Interviewer: The target is an IPT/TIG domain-containing protein from Acidobacteriota.

Target sequence: MNRYHLKTMQRCLALAIGAALFASSCSDPVAPATPTPAAPTVSESFTGTLLPLGPPDTHPFSVSQIGGIEVTLTGVTPSAAVGLGIGTPSGANCLLLDNLAPIVAAPNAQMRGTATVTGNFCISVFDVGNLVESVNYTVTVLHS

Starting binder sequence: DEDYDEYYFFRRDPDGGIAVPIGVRVPRAGLTPEQRRRNREQYERYLERMREEHPEEFEEFEREVEAARAA

In silico complex, binder last:
Amino acid sequence: MNRYHLKTMQRCLALAIGAALFASSCSDPVAPATPTPAAPTVSESFTGTLLPLGPPDTHPFSVSQIGGIEVTLTGVTPSAAVGLGIGTPSGANCLLLDNLAPIVAAPNAQMRGTATVTGNFCISVFDVGNLVESVNYTVTVLHS
Amino acid sequence: DEDYDEYYFFRRDPDGGIAVPIGVRVPRAGLTPEQRRRNREQYERYLERMREEHPEEFEEFEREVEAARAA
């Protein structure tokens, strides 16, 4: 028994959780109005300002159904590329995926993921060391 | 897609869950060639790190990405 690794349990739990997510998307009646696996129905826009080498900017949002999340960097003024991430709230912070690389996103870059639980998520917009001046940005989030 | 660079990341949940891979699409037109090269190099380093540090999860991730691309 692996005390800290749940390798077999993790695979069984991940399959059960993934099966529940997958079953919620696939096992519902043929055309129910309940889980819509590919159709985010909520659109939110956030704006903010990034300072060179400043702290990340965080925008929380709530997901009421398991489903897709799509984040689009709709604009940056003056034009620049910035970092973009999805995470979960942890106190006052946005706990981002710890395995993301610092990919620079241009305007209209999109990040797509799937919420496997309902609840609160957050968007992080940040300087990857690319900014030479403050920029104003707009991010649009589609979610269920 | 020929107008976008695509990157896939897998997420590890601190509670032991595995989220569906995150896909990132970045328009090529919005980046300089040097920025695109740096993105590709950083993504290659990310993949090498994940293969070394999390080989079992990385194998599952590769299968999921391959299946998604084949669909």
């Amino acid at each position: 028994m692996n005390r800290y690794h749940l390798k077999t349990m993790q695979r069984c739990l991940a399959l059960a959780i993934g099966a529940a997510l997958f079953a919620s998307s696939c096992s519902d009646p043929v055309a129910p109005a309940t889980p819509t696996p590919a159709a985010p129905t909520v659109s939110e826009s956030f704006t903010g300002t990034l300072l060179p080498l400043g702290p990340p900017d965080t925008h929380p949002f709530s997901v009421s159904q398991i489903g897709g999340i799509e984040v689009t960097l709709t604009g940056v003024t003056p034009s620049a590329a910035v970092g973009l991430g999805i995470g979960t709230p942890s106190g006052a912070n946005c706990l981002l995926l710890d395995n993301l690389a610092p990919i620079v996103a241009a305007p209209n870059a999109q990040m797509r993921g799937t919420a496997t639980v309902t609840g609160n998520f957050c968007i992080s917009v940040f300087d990857v060391g690319n900014l030479v001046e403050s920029v104003n940005y707009t991010v649009t989030v589609l979610h269920s | 897609d020929e107008d976008y660079d695509e990157y896939y990341f897998f997420r590890r949940d601190p509670d032991g869950g595995i989220a569906v891979p995150i896909g990132v699409r970045v328009p090529r037109a919005g980046l300089t060639p040097e920025q695109r090269r740096r993105n590709r190099e950083q993504y290659e380093r990310y993949l090498e790190r994940m293969r070394e540090e999390h080989p079992e999860e990385f194998e599952e991730f590769e299968r999921e990405v391959e299946a998604a691309r084949a669909a």

Designer: All structures and outcomes here are computed rather than measured, with each binding change reflecting how a structure prediction model scores that variant's interface.

Interviewer: What happens with N39S in the binder's first helix?

Designer: It is computed to be unfavorable. N39 rests against the target's I103 and V104 and hydrogen-bonds to the V104 backbone. With serine, the model cannot place the binder reliably, perhaps because the shorter side chain cannot reach that backbone.

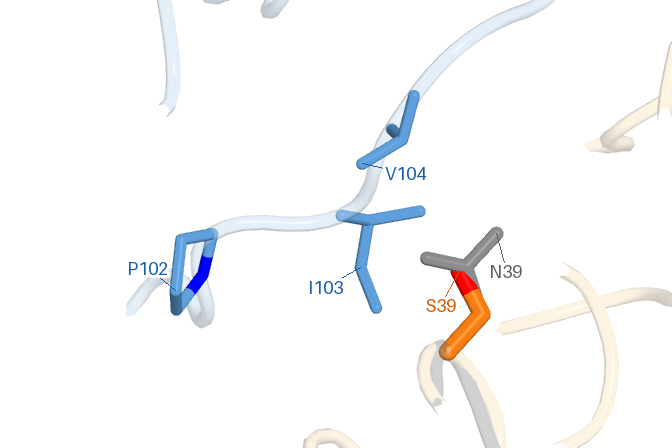
N39S near the target's P102, I103 and V104, with the old side chain gray, the new one orange and target residues blue. Each close-up shows one of several predicted models, with close polar atoms joined by dashes; the text counts only contacts that most of the models share.

Interviewer: And N39Y?

Designer: This design is less likely to bind than the start, by the model, and its placement is also uncertain. Tyrosine has ample reach, so the site probably needs the particular size and bonding geometry of asparagine's amide.

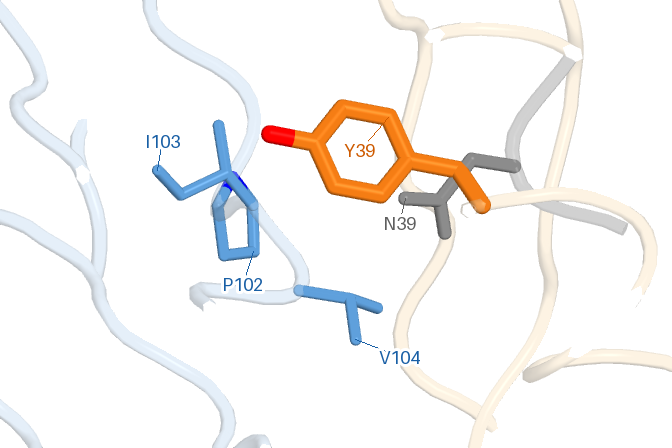
N39Y beside the target's P102, I103 and V104.

Interviewer: What about P21Y, in the binder's second strand?

Designer: It is superior by the score and becomes the running best. Both residues only graze the target's R112, but the binder's V26 gains contact with target A105. Replacing proline restores a backbone NH, which may help the strand lie alongside the target's.

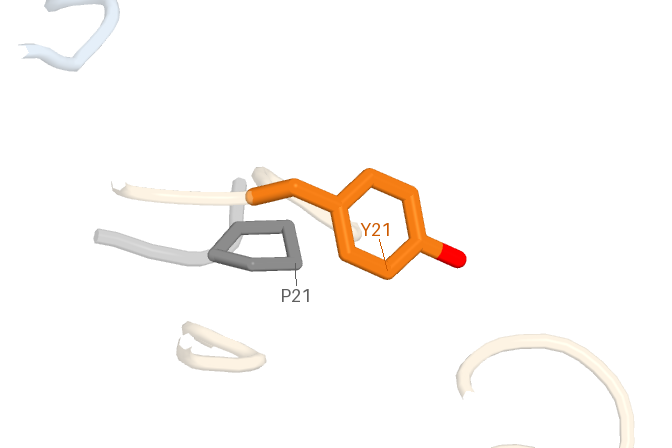
P21Y, with no target residue close enough to draw.

Interviewer: How does R12S fare in the first strand?

Designer: It is inferior to the running best by the score. Neither residue touches the target consistently, so the contacts offer no explanation.

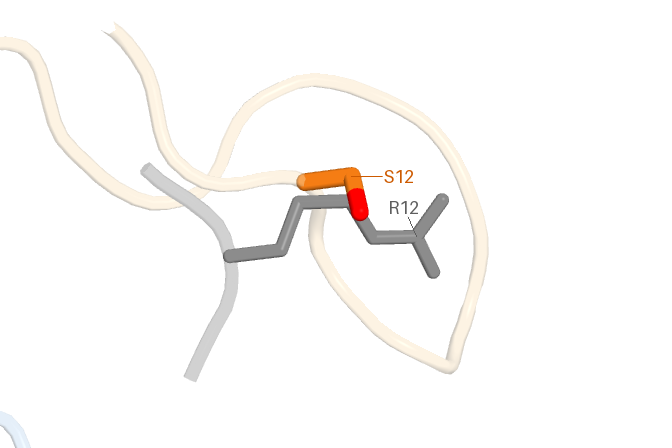
R12S, with no target residue near enough to show.

Interviewer: And R12V together with I22L?

Designer: The pair is computed to be favorable, and both carry forward. Position 12 stays off the interface. The binder shifts, position 22 trades the target's L100 for I86 and M111, and the binder's Y21 settles against target L97. Leucine may fit that hydrophobic patch better, while valine suits strands, but their contributions cannot be separated.

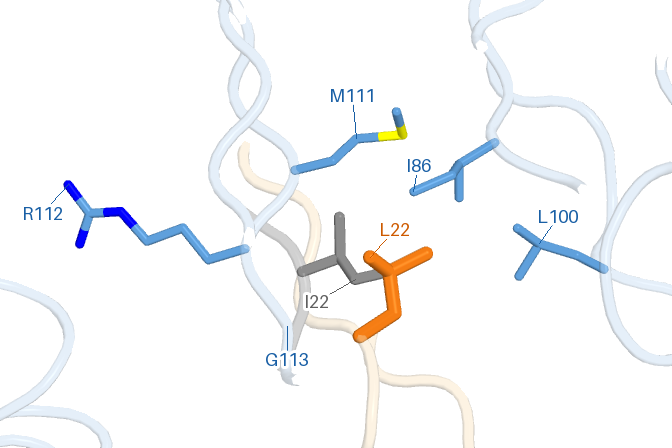
I22L among the target's I86, L100, M111, R112 and G113.

Interviewer: What does G23H do in the second strand?

Designer: It is computed to be roughly neutral and is not kept. The backbone hydrogen bond to the target's R112 survives. In a shifted pose, the binder's L22 and Y46 gain contact with target R112 and N99, respectively. Meanwhile, binder R11 loses its salt bridge to target D98, and Y21 loses both target L97 and a backbone bond to T114. The gains and losses may cancel.

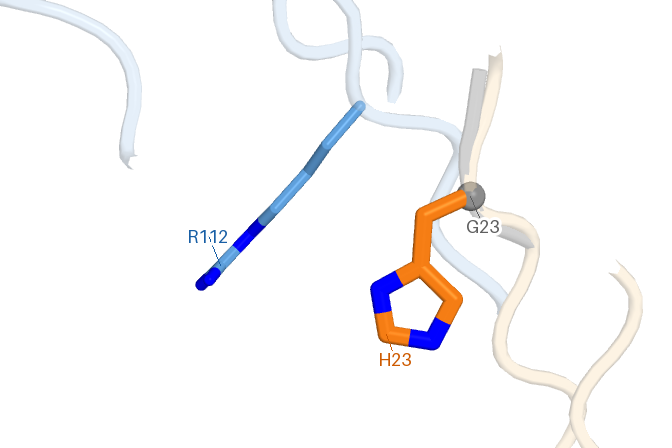
G23H next to the target's R112.

Interviewer: Suppose R11Q, D13H and R49K come together?

Designer: The design is far less likely to bind, by the model, and has no dependable placement. In the running best, R11 pairs with the target's D98, R49 hydrogen-bonds to the target's N99 backbone, and D13 has no stable partner. Glutamine drops the charge and lysine offers fewer hydrogen-bond donors, so either could contribute.

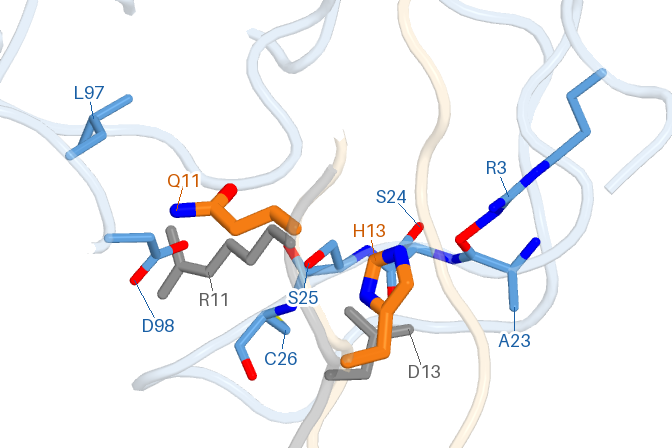
R11Q and D13H, with target residues including L97 and D98.

Interviewer: What about E64R, in the second helix?

Designer: It is computed to be strongly unfavorable. Neither side chain holds on to the target, yet the pose moves. The binder's A19 gains a backbone bond to target T116, while its R11, Y21 and V26 lose their links to target D98, L97 and A105, respectively. Why this charge reversal moves the binder is unclear.

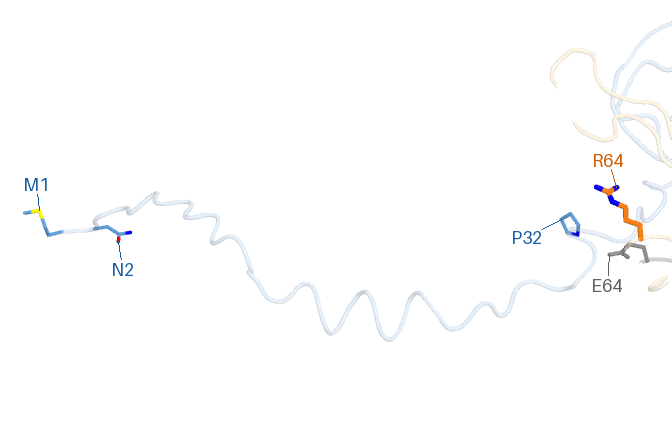
E64R with the target's M1, N2 and P32.

Interviewer: And P27E, N39D and E60I?

Designer: That combination is far inferior by the score, with no reliable docking. P27 normally nestles against the target's A106, N108 and A109, while E60 only brushes target M1. Glutamate puts charge at a snug contact, and aspartate lacks the donor N39 can offer the target's V104 backbone. Both are plausible causes.

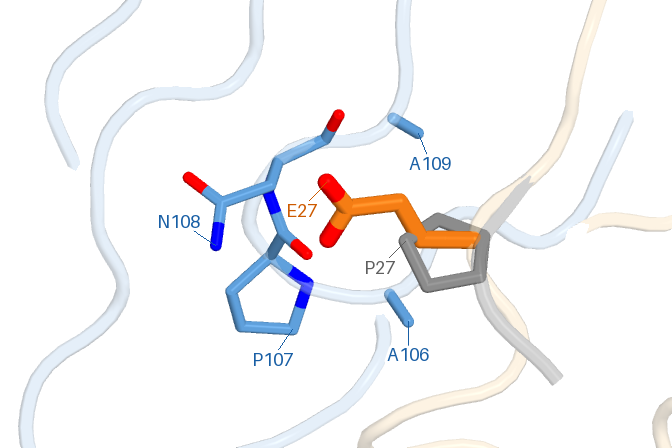
P27E by the target's A106, P107, N108 and A109.

Interviewer: How about I18V with E64R?

Designer: This pair is computed to be unfavorable. Position 18, in the second strand, goes from skimming the target's M1 to skimming T116, and R64 finds no lasting partner. As with E64R alone, the binder shifts, and its R11 and Y21 let go of target D98 and L97.

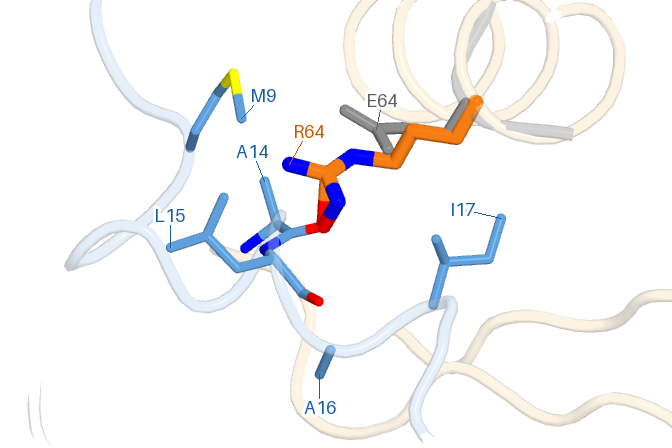
E64R with the target's M9, A14, L15, A16 and I17.

Interviewer: What does Y21M give?

Designer: A design less likely to bind, by the model. Y21 lies against the target's L97 and makes a backbone bond with T114. Methionine, in a shifted pose, only brushes target R112, G113 and T114. It has a backbone NH too, so tyrosine's ring probably matters in its own right.

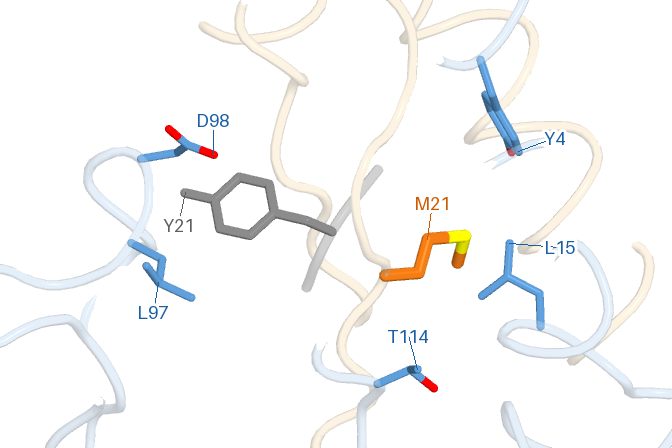
Y21M with target residues including L97, D98 and T114.

Interviewer: And R38N with E60K?

Designer: They are computed to be strongly unfavorable, leaving the binder's position unresolved. R38 reaches from the first helix to lie against the target's V128 and bond to its backbone. Asparagine is probably too short for that, though the charge reversal at the marginal position 60 may also count.

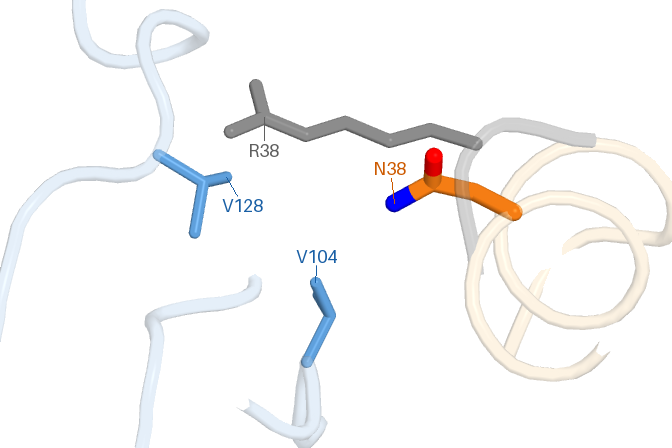
R38N near the target's V104 and V128.

Interviewer: What about G23D, N39A and Q42F?

Designer: The design is far inferior by the score, and the model settles on no trustworthy pose. Position 23 had bonded to the target's R112 through its backbone, and Q42 had lightly touched target A101 and P102. Alanine cannot make N39's side-chain bond to target V104, which fits the earlier N39 results without ruling out the other mutations.

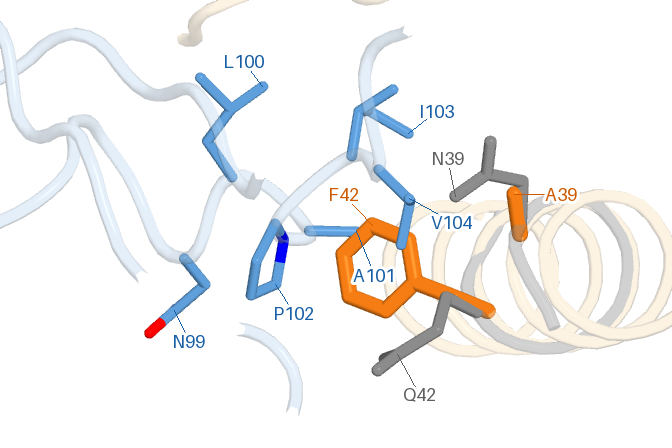
Q42F and N39A along the target's N99 through V104.

Interviewer: How does Y46S, in the first helix, turn out?

Designer: It is computed to be unfavorable. Both side chains only skim the target around N99 and A101, but the pose changes. The binder's L22 and M50 gain target R112 and N99, while its Y7, R11 and Y21 lose target I103, D98 and L97, respectively. The ring's bulk may help set how the binder sits.

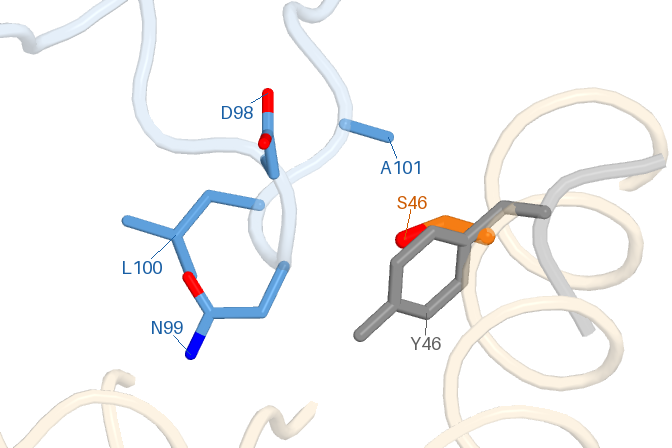
Y46S beside the target's D98, N99, L100 and A101.

Interviewer: And F9L, L31S and Y46F together?

Designer: The model finds this design much less likely to bind and cannot dock it with confidence. F9, in the first strand, had covered the target's L100 and I103, and the loop residue L31 had covered target V104 and A106. Shrinking both probably weakens hydrophobic packing, although losing the lightly engaged Y46's hydroxyl is not tested separately.

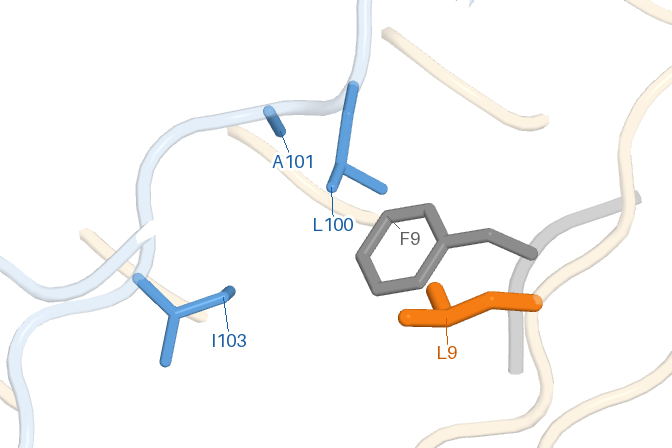
F9L facing the target's L100, A101 and I103.

Interviewer: What happens with G23H, V26L and E64R?

Designer: The design is superior by the score, and all three enter the running best. H23 keeps the backbone bond to the target's R112, and R64 has no steady partner. As the pose shifts, position 26 moves from target A105 and A109 to I103. Binder Y7 gives up I103, and binder L31 picks up A105. Alone, G23H is neutral and E64R strongly unfavorable, which points to leucine's longer hydrophobic reach, but the mutations may depend on one another.

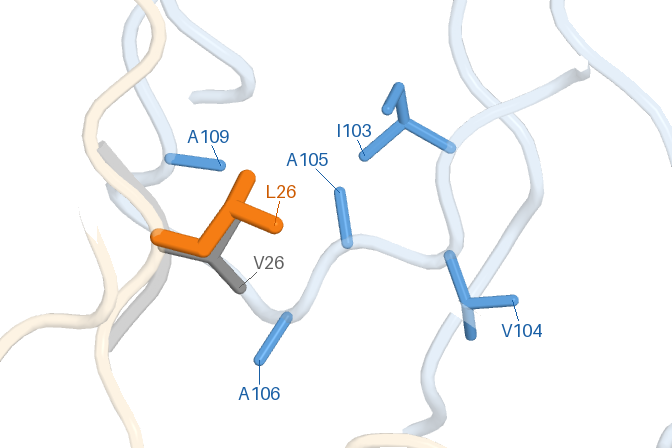
V26L among the target's I103, V104, A105, A106 and A109.

Interviewer: What about V20I with Y46S?

Designer: They are computed to be strongly unfavorable. I20 gains the target's F121, where valine had no stable contact, and position 46 slips from target L100 to N99. The shifted binder adds contacts with target I103, L97 and T116, but its Y21 loses L97 and a hydrogen bond to D98. Serine is the likelier cause, given its earlier result alone.

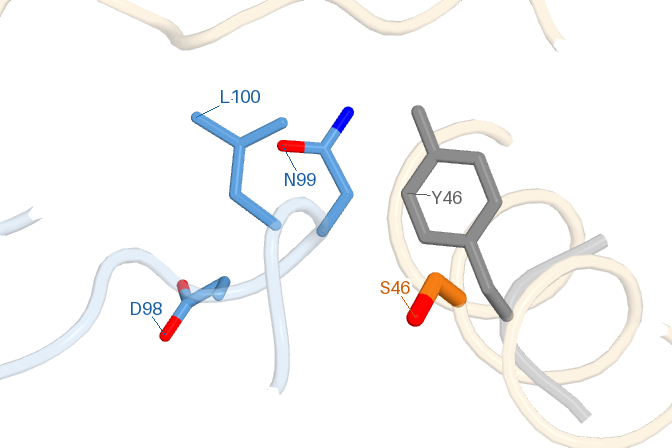
Y46S near the target's D98, N99 and L100.

Interviewer: And I18V, V20I and Q42L?

Designer: This design is far inferior by the score. Previously unengaged, position 18 gains a backbone bond to the target's T116, and position 20 brushes several target residues. Binder L26 also gains target A105. However, L42 gives up glutamine's contact with target A101 and merely grazes P102, while binder R38 loses its bond to target V128. The helix's hold may matter more than those gains.

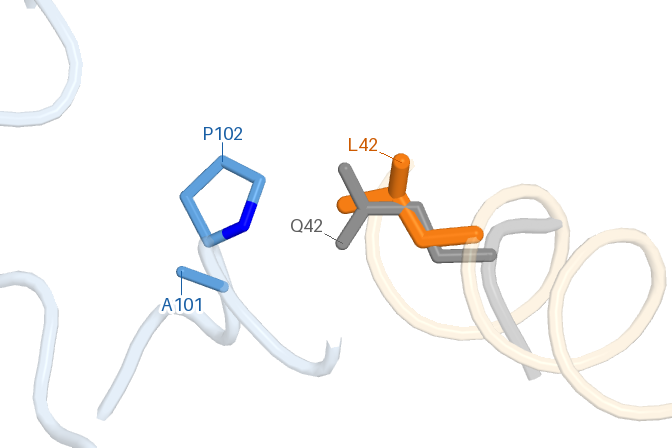
Q42L by the target's A101 and P102.

Interviewer: What do Y7F and V20I do?

Designer: The pair is about level with the running best by the score and is not kept. Neither position engages the target steadily, before or after, so these conservative changes appear tolerated.

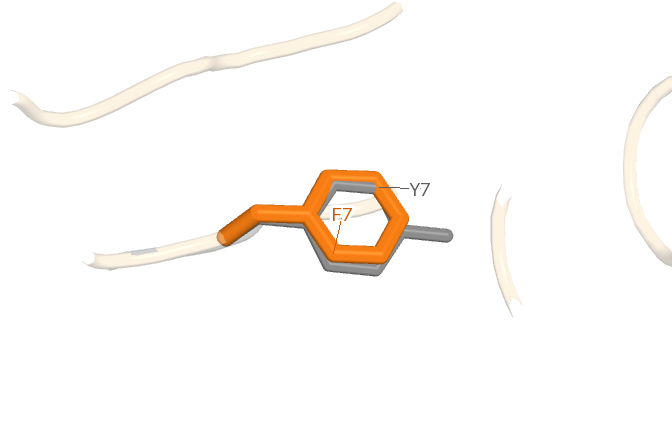
Y7F, with no target residue close enough to appear.

Interviewer: Which design is best overall?

Designer: The one carrying R12V, P21Y, I22L, G23H, V26L and E64R. It is far superior to the start by the score, with a confidently predicted interface.

Its sequence is: DEDYDEYYFFRVDPDGGIAVYLHVRLPRAGLTPEQRRRNREQYERYLERMREEHPEEFEEFERRVEAARAA

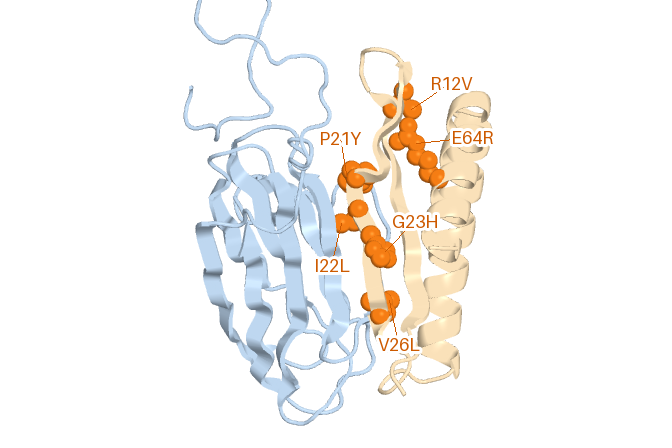
The whole final complex, with the target pale blue, the binder pale orange and side chains that differ from the start as orange spheres.

Interviewer: What does this target want from a binder?

Designer: The predictions favor a strand whose backbone at positions 21, 23 and 25 pairs with the target's T114, R112 and Q110. They favor tyrosine at 21 against target L97 and D98, and hydrophobic side chains around it: binder F9 on target L100, L22 on I86, V24 on M111, L26 on I103, P27 on N108 and A109, and L31 on V104 through A106.

In the binder's first helix, they favor asparagine at 39 and arginine at 38 and 49, bonding to the target backbone at V104, V128 and D98, respectively. Q42 against target A101 and a bulky Y46 against L100 complete that face.

The clearest things to avoid are replacing binder N39, swapping Y21 for methionine and trimming Y46 to serine. Shortening R38 or shrinking F9 and L31 also looks risky, though those results come only from combinations. Even positions off the interface, such as 12 and 64, can change predicted binding, so each mutation needs judging alongside its companions.